Researcher: The target is bacterial dihydrofolate reductase, an enzyme of folate metabolism. The site is a patch of helices and loops, with some strand residues.

Target sequence: MRKVIVNIAVSLDGYIAHEDGNIDWLSMVEVPGEDYGYATFYDTIDTVVMGRKTYEKLLSFGIPYPHSQKQSYIISKTLSGSKNQSIVFFNGDVKTLVTDLKQLDGKDIFIDGGAQLVQSLLKEKLIDNIVISTIPVLLGGGIRLFNGELPFQKLQLLRTKSFDSGLVQFHYTLV

Starting nanobody: QVQLQESGGGLVQAGGSLRLSCAASGNPYALSFAGWYRQAPGKEREFVAAILLFSPTLYADSVKGRFTISRDNAKNTVYLQMNSLKPEDTAVYYCASLYYGYWGQGTQVTVSS

Here is the predicted structure of the unmutated complex.
Amino acid sequence: MRKVIVNIAVSLDGYIAHEDGNIDWLSMVEVPGEDYGYATFYDTIDTVVMGRKTYEKLLSFGIPYPHSQKQSYIISKTLSGSKNQSIVFFNGDVKTLVTDLKQLDGKDIFIDGGAQLVQSLLKEKLIDNIVISTIPVLLGGGIRLFNGELPFQKLQLLRTKSFDSGLVQFHYTLV
Amino acid sequence: QVQLQESGGGLVQAGGSLRLSCAASGNPYALSFAGWYRQAPGKEREFVAAILLFSPTLYADSVKGRFTISRDNAKNTVYLQMNSLKPEDTAVYYCASLYYGYWGQGTQVTVSS
């Protein structure tokens, strides 16, 4: 069965971005030649699910859509239908979408944020694995990855790795 | 205040190489998500390359295999190495700080036949 995976960077104090969505602080852990396992992870997935705000932020840069070689679902309350062969706007129940995707043959499913989408899928128990890259910074405010509305949920540590940059990566499965 | 300054443009013959630099001042993270864009006379500004964190670098199809974007965080500088230049690459090249929306003043690249 396909796994639903969150792979996301977070400040030590639990934020994924400044309040305005800015993530420039992630550059402090950039090291030439080091991708923290991203390429290996990316090869394990064939599907990306993200929120509309995340998608619109990417487009605002005026860059090519970075996941054009994968199947993408953009979660939106107002848009629906296919933008092209690889991008679908989904205006339905995200629980139903992810449940249906898990029943299909394929590689794993990448949940590319934002925090609201992650929190929604956690409440529905639809996340199988969480990869957290903890960045050695205190943001002091911003968008929390996990808010106070999530139910109690135990995690099992699968592995961890620390890097000379100060980034510490945790791989968890939900139990 | 953030300022972006491009340099390294000039006149070069087709098949030649140039290396553009974009130095940022005022914010050490201004180029954490950075891009190069270009504008030929009478045309709209077009995307050339972007360097992001935790994602592959991105290139326009017209420059793939010929251009390479890189970043030196210690110098707060982004580079565009341009090889196998063609007359079609003639444009003003702009550096951008993607999340902040800052743009440099541009540097002219002219590729003669």
């Amino acid at each position: 069965m396909r796994k639903v995976i969150v792979n996301i960077a977070v400040s030590l104090d639990g934020y994924i971005a400044h309040e305005d969505g800015n993530i420039d602080w992630l550059s402090m852990v950039e090291v030439p030649g080091e991708d923290y396992g991203y390429a290996t992870f990316y090869d394990t997935i064939d599907t990306v699910v993200m929120g509309r705000k995340t998608y619109e932020k990417l487009l605002s840069f005026g860059i090519p859509y970075p996941h054009s070689q994968k199947q993408s679902y953009i979660i939106s309350k107002t848009l629906s239908g296919s933008k092209n062969q690889s991008i679908v706007f989904f205006n339905g129940d995200v629980k139903t979408l992810v449940t249906d995707l898990k029943q299909l043959d394929g590689k794993d499913i990448f949940i590319d944020g934002g925090a609201q989408l992650v929190q929604s899928l956690l409440k529905e128990k639809l996340i199988d694995n969480i990869v957290i890259s903890t960045i050695p910074v205190l943001l002091g405010g911003g968008i929390r990855l996990f808010n106070g509305e999530l139910p109690f949920q135990k995690l099992q540590l699968l592995r961890t790795k620390s890097f000379d940059s100060g980034l510490v990566q945790f791989h968890y499965t939900l139990v | 205040q953030v300022q972006l300054q491009e340099s390294g443009g000039g006149l070069v013959q087709a098949g030649g190489s140039l290396r553009l630099s974009c130095a940022a001042s005022g914010n050490p993270y201004a180029l954490s998500f950075a891009g190069w864009y270009r504008q030929a006379p009478g045309k709209e500004r077009e995307f050339v390359a972007a360097i992001l964190l935790f994602s592959p670098t991105l290139y326009a199809d017209s420059v793939k295999g010929r251009f390479t974007i890189s970043r030196d965080n210690a110098k707060n500088t982004v580079y565009l190495q341009m090889n196998s230049l063609k007359p079609e690459d003639t444009a003003v090249y702009y550096c951008a700080s993607l999340y902040y929306g800052y743009w440099g003043q541009g540097t002219q690249v002219t590729v003669s036949s």

Numbering runs sequentially along each chain, without an antibody scheme. How should we read the results?

Modeller: All structures and binding effects are model predictions, so experiments might disagree.

Researcher: Is there any binding penalty from F54T, in the binder's CDR2?

Modeller: Yes, a large predicted penalty. F54 rests against target L26, V29, Y36 and L167, and with threonine no reliable pose emerges. A small polar side chain probably cannot fill that hydrophobic pocket.

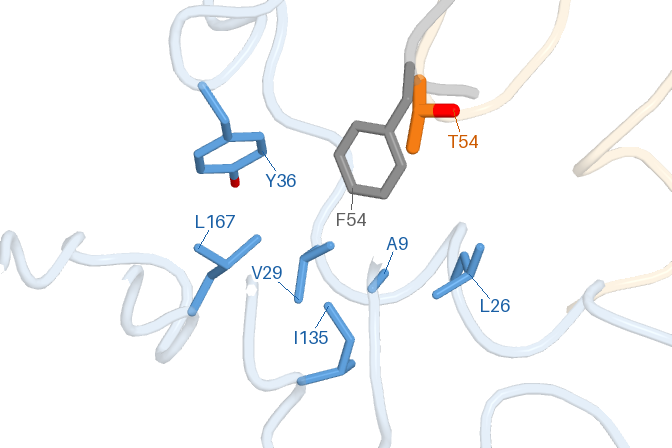
F54T laid onto the earlier pose near target L26, V29, Y36 and L167, with the old side chain gray, the new one orange and target residues blue. Throughout, dashed lines are the polar contacts of just the one model drawn; a bond that most other predictions lack is treated as absent in the text.

Researcher: Would you expect L98Y, in CDR3, to bind less well than the running best?

Modeller: Yes, weaker binding is expected. L98 touches target F61, while the tyrosine design has no dependable placement. The ring may be too bulky there.

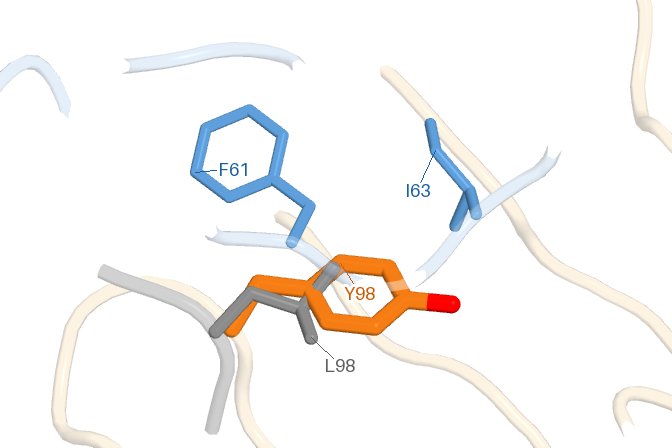
L98Y beside target F61 and I63.

Researcher: With Y29Q in CDR1, would the binder hold on more firmly?

Modeller: No, less firmly, by prediction. Y29 lies against target D24 and M28, and glutamine leaves the pose uncertain. A flexible amide probably replaces the flat ring poorly.

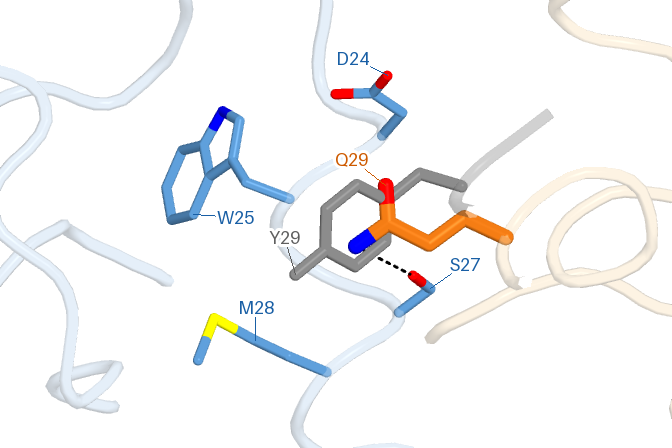
Y29Q beside target D24 and M28.

Researcher: Could L98I boost binding?

Modeller: Yes, a boost is predicted, making this the running best. Isoleucine keeps the contact with target F61, and its different branching may shift its neighbours. Binder F33 moves from target I23 to F61, binder L52 picks up I23, and binder L53 trades target L26 and S27 for Y36.

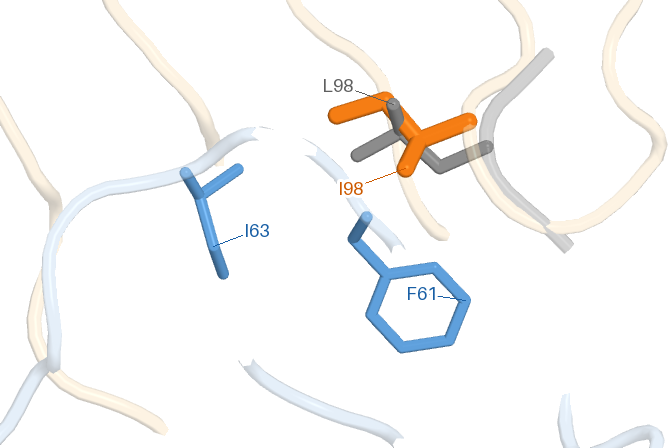
L98I beside target F61 and I63.

Researcher: Sort S32A, in CDR1: stronger binder, weaker binder or no change?

Modeller: A weaker binder, as modelled. Alanine keeps serine's contact with target D24 and adds S27. However, binder P56 loses target P66 and H67, and binder N73 stops packing against target E30. Those distant losses may account for it.

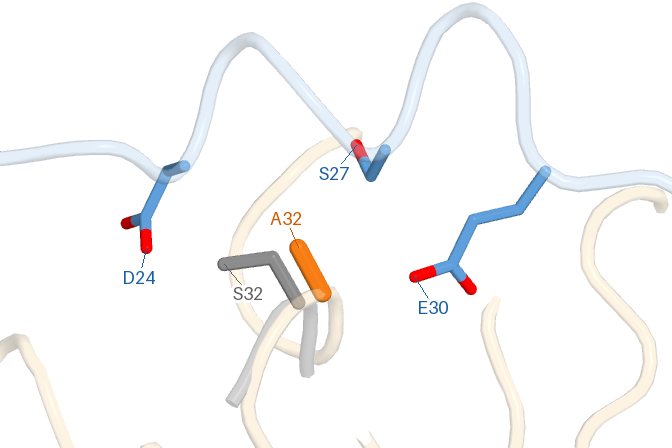
S32A beside target D24, S27 and E30.

Researcher: Does S32Q+I98F+Y99M carry a penalty?

Modeller: Yes, a heavy one is predicted. Previously, binder S32 met target D24, binder I98 met F61, and CDR3's Y99 met target N22 and F61. Now no pose is trustworthy. Crowding at 32 or 98 and the lost ring at 99 are all plausible causes.

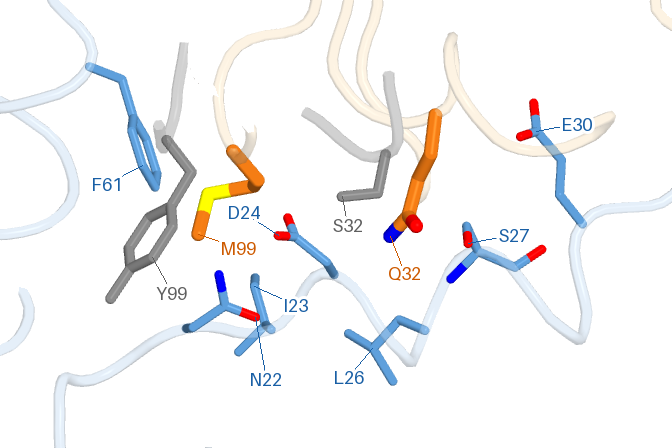
Y99M and S32Q near target N22, D24 and F61.

Researcher: Should we anticipate poorer binding from Y29F+S32A?

Modeller: Yes, much poorer binding is predicted. Binder Y29 touched target D24 and M28, and binder S32 touched D24, but the new design finds no convincing placement. Each change removes just a hydroxyl, and the contacts don't explain so large a drop.

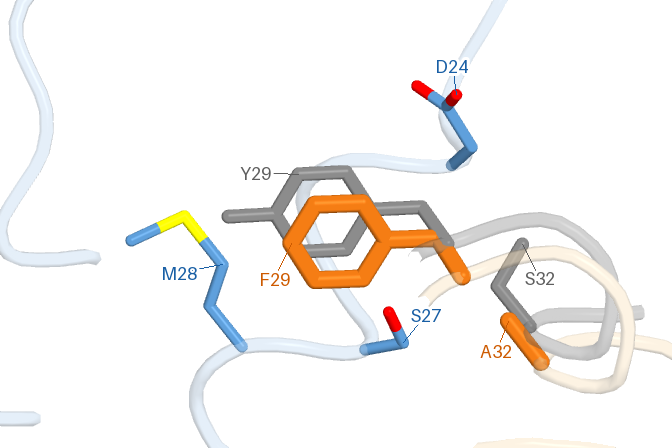
Y29F and S32A beside target D24, S27 and M28.

Researcher: Would S32N+S55K give a firmer hold?

Modeller: No, the predicted hold is looser. Binder S32 sat against target D24, and CDR2's S55 only grazed target Y38. Both side chains grow and one gains a charge, but with the pose uncertain, neither can be singled out.

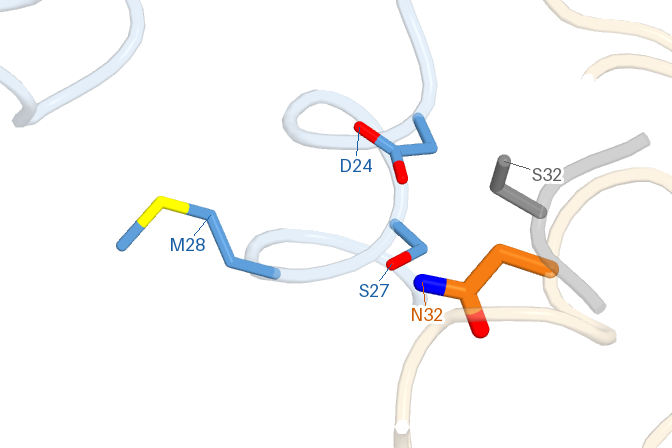
S32N laid onto the earlier pose near target D24, S27 and M28.

Researcher: Might Y29K strengthen binding?

Modeller: No, predicted binding falls sharply, with no settled pose. Lysine could in principle pair with target D24, yet that apparently doesn't replace a ring lying against D24 and M28.

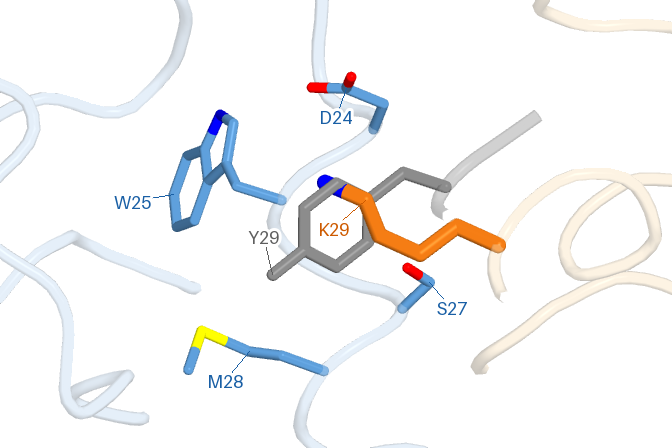
Y29K beside target D24 and M28.

Researcher: Is L52F+S55G, both in CDR2, stronger, weaker or unchanged?

Modeller: Weaker, in the prediction. Binder L52 touched target I23, whereas phenylalanine finds no consistent partner. Glycine, like serine, only brushes target Y38. Binder P56 also loses target Y42 and H67, so extra bulk or backbone flexibility may be disturbing the loop.

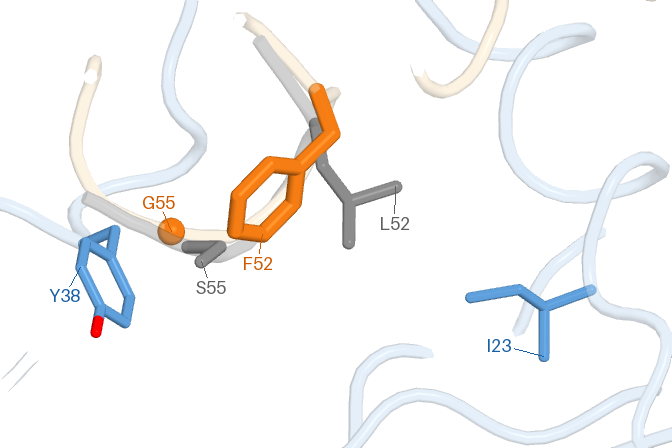
L52F and S55G near target I23 and Y38.

Researcher: Any binding cost from Y29F+S55M?

Modeller: None; the prediction is a gain, and this becomes the running best. Binder F29 keeps tyrosine's contacts with target D24 and M28. Where serine skimmed target Y38, methionine reaches target I63 and P66, though binder P56 loses P66. That added nonpolar packing is a plausible cause, but neither change appears alone.

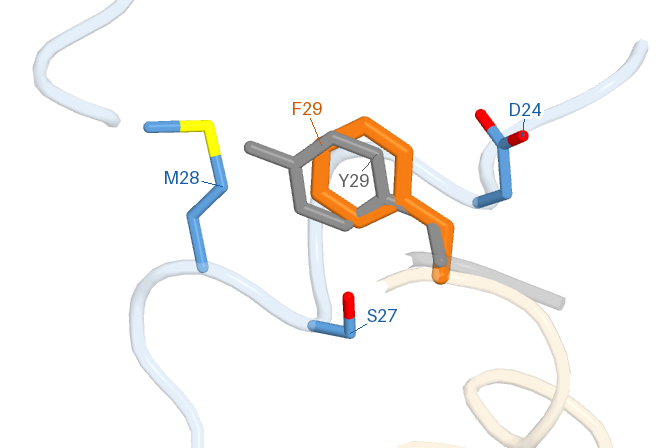
Y29F beside target D24, S27 and M28.

Researcher: Would you expect L53Y+M55V+Y99N to fall below the running best?

Modeller: Yes, far below in predicted binding. In CDR2, tyrosine at 53 keeps target E30 but swaps Y36 for L26, and valine gives up methionine's contacts with target I63 and P66. Asparagine at 99 hydrogen-bonds to target D24 but loses tyrosine's packing across N22, I23, D24 and F61. The lost packing probably outweighs that bond.

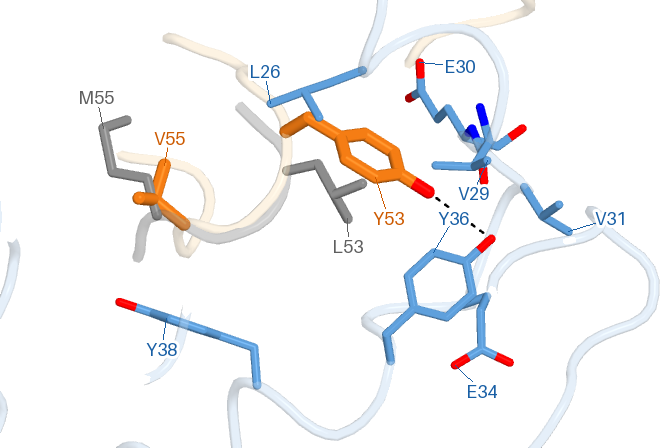
L53Y and M55V near target L26, E30, Y36 and Y38.

Researcher: With S32A+L52Q+I98L, would the binder grip more firmly?

Modeller: Yes, more firmly as modelled, so all three carry forward. Binder A32 still meets target D24, and binder Q52 still meets I23. Leucine at 98 only grazes target F61 and I63, where isoleucine packed against F61. Binder L58 gains target P64, while binder M55 loses I63. These shifts don't clearly explain the gain. Alanine at 32 and leucine at 98 each fared worse in earlier comparisons, so context may matter, and L52Q cannot be credited alone.

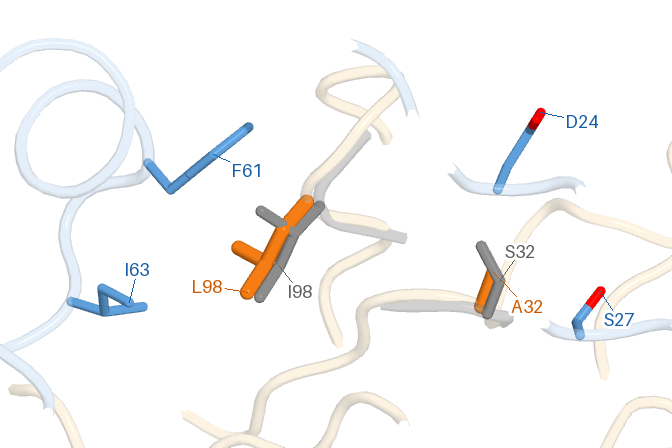
S32A and I98L near target D24, S27, F61 and I63.

Researcher: Could F33K+F54G improve binding?

Modeller: No, a steep predicted decline, with no credible pose. CDR1's F33 covered target F61 and I63, and binder F54 sat among target A9, L26, Y36 and Y38. A charge and a missing side chain probably suit these hydrophobic surfaces badly.

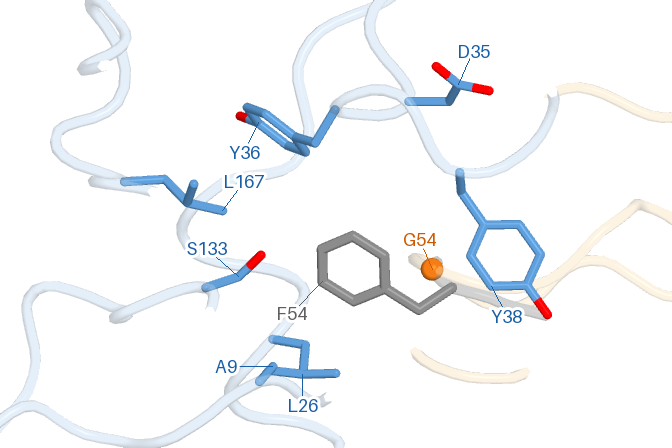
F54G laid onto the earlier pose near target A9, L26, Y36 and Y38.

Researcher: Where does F54L belong: stronger, weaker or no change?

Modeller: Much weaker, by prediction. Leucine keeps target Y38 but loses A9, L26 and Y36. Hydrophobicity alone seems insufficient, and the pocket probably needs the ring's size and shape.

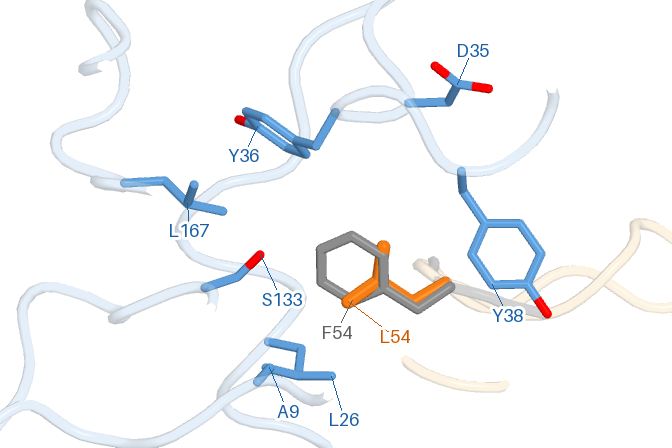
F54L near target A9, L26, Y36 and Y38.

Researcher: Is there a penalty for F54Q?

Modeller: Yes, a large computed one. Of phenylalanine's target partners, glutamine retains only L26. As with leucine, binder N73 also stops packing against target E30. An underfilled pocket again seems likely.

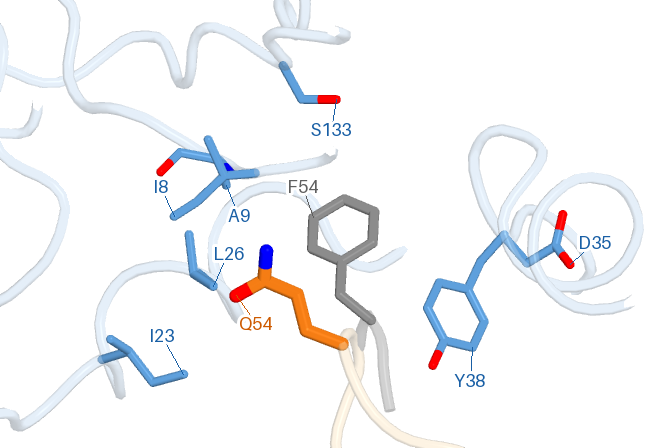
F54Q near target A9, L26 and Y38.

Researcher: Would you anticipate weaker binding from F33H?

Modeller: Yes, much weaker binding is anticipated. Histidine leaves target F61 and I63 for I23, and binder F54 loses target Y38. The smaller, more polar ring probably suits the F61 and I63 patch less well.

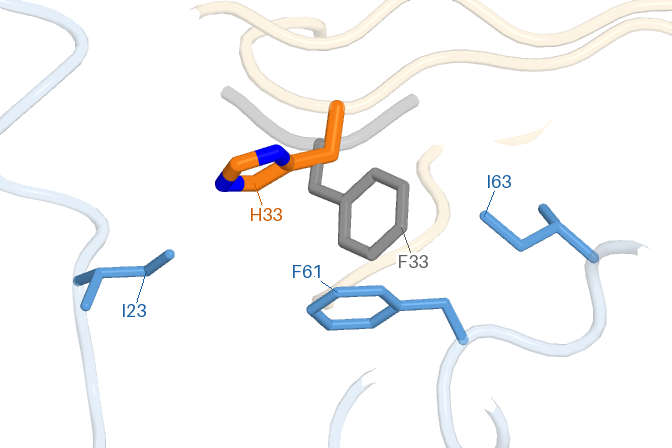
F33H beside target I23, F61 and I63.

Researcher: Would F54L+P56Q+Y99W make the hold firmer?

Modeller: No, the modelled hold is far looser. Leucine at 54 makes a backbone hydrogen bond to target E30, but keeps only Y36 of the old packing partners. CDR2's P56 spanned target Y38, Y42, P66 and H67, whereas glutamine retains just Y38. Tryptophan at 99 keeps target N22 and F61, exchanging I23 and D24 for G21 and K57. F54L alone already fares badly, so the other changes are hard to judge.

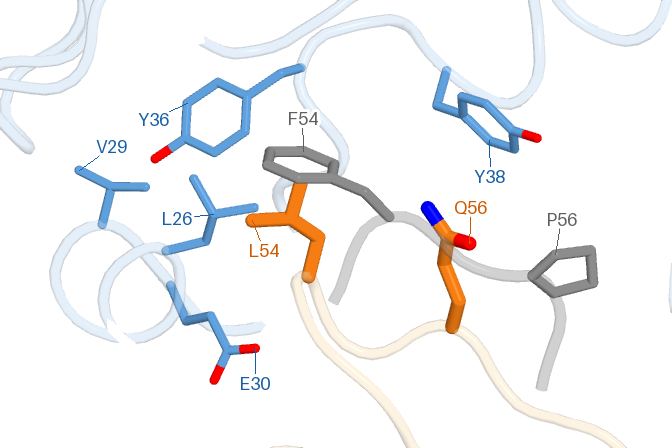
F54L and P56Q, with the old binder laid onto the new pose, near target L26, E30, Y36 and Y38.

Researcher: Which design is best overall?

Modeller: The one carrying Y29F+S32A+L52Q+S55M, with position 98 back at leucine. Its predicted binding is far better than the start's, with moderate confidence in the interface.

Final sequence: QVQLQESGGGLVQAGGSLRLSCAASGNPFALAFAGWYRQAPGKEREFVAAIQLFMPTLYADSVKGRFTISRDNAKNTVYLQMNSLKPEDTAVYYCASLYYGYWGQGTQVTVSS

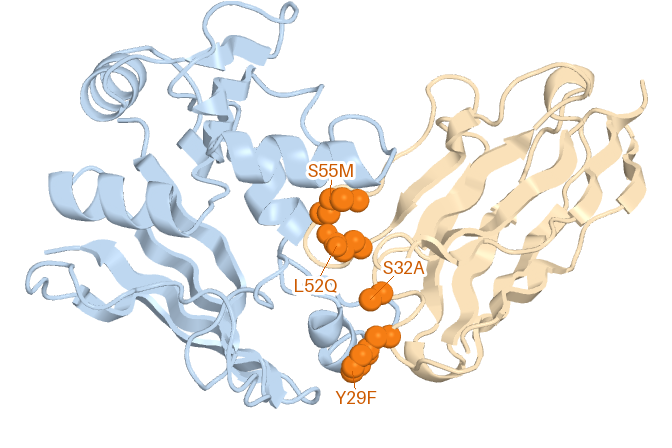
The whole final complex, with the target pale blue, the binder pale orange and side chains that differ from the start as orange spheres.

Researcher: What does this target want from a binder?

Modeller: The predictions favor aromatic packing above all: phenylalanine at binder 54 among target A9, L26, Y36 and Y38, phenylalanine at 33 against target F61 and I63, and a ring at 29 against target D24 and M28.

On evidence from combined changes, they also favor binder Y99 across target N22, I23, D24 and F61, binder M55 and P56 near target P66, and a small side chain at 32. Leucine or isoleucine suits binder 98, depending on context.

Polar contacts border this core, though their contribution is untested. Binder R71 forms a salt bridge with target E30, binder Y100 hydrogen-bonds to target D24, and binder Y37 and N73 bond to the target's backbone.

The predictions argue against smaller or polar replacements at binder 33 and 54, glutamine or lysine at 29, and aromatic bulk at 98.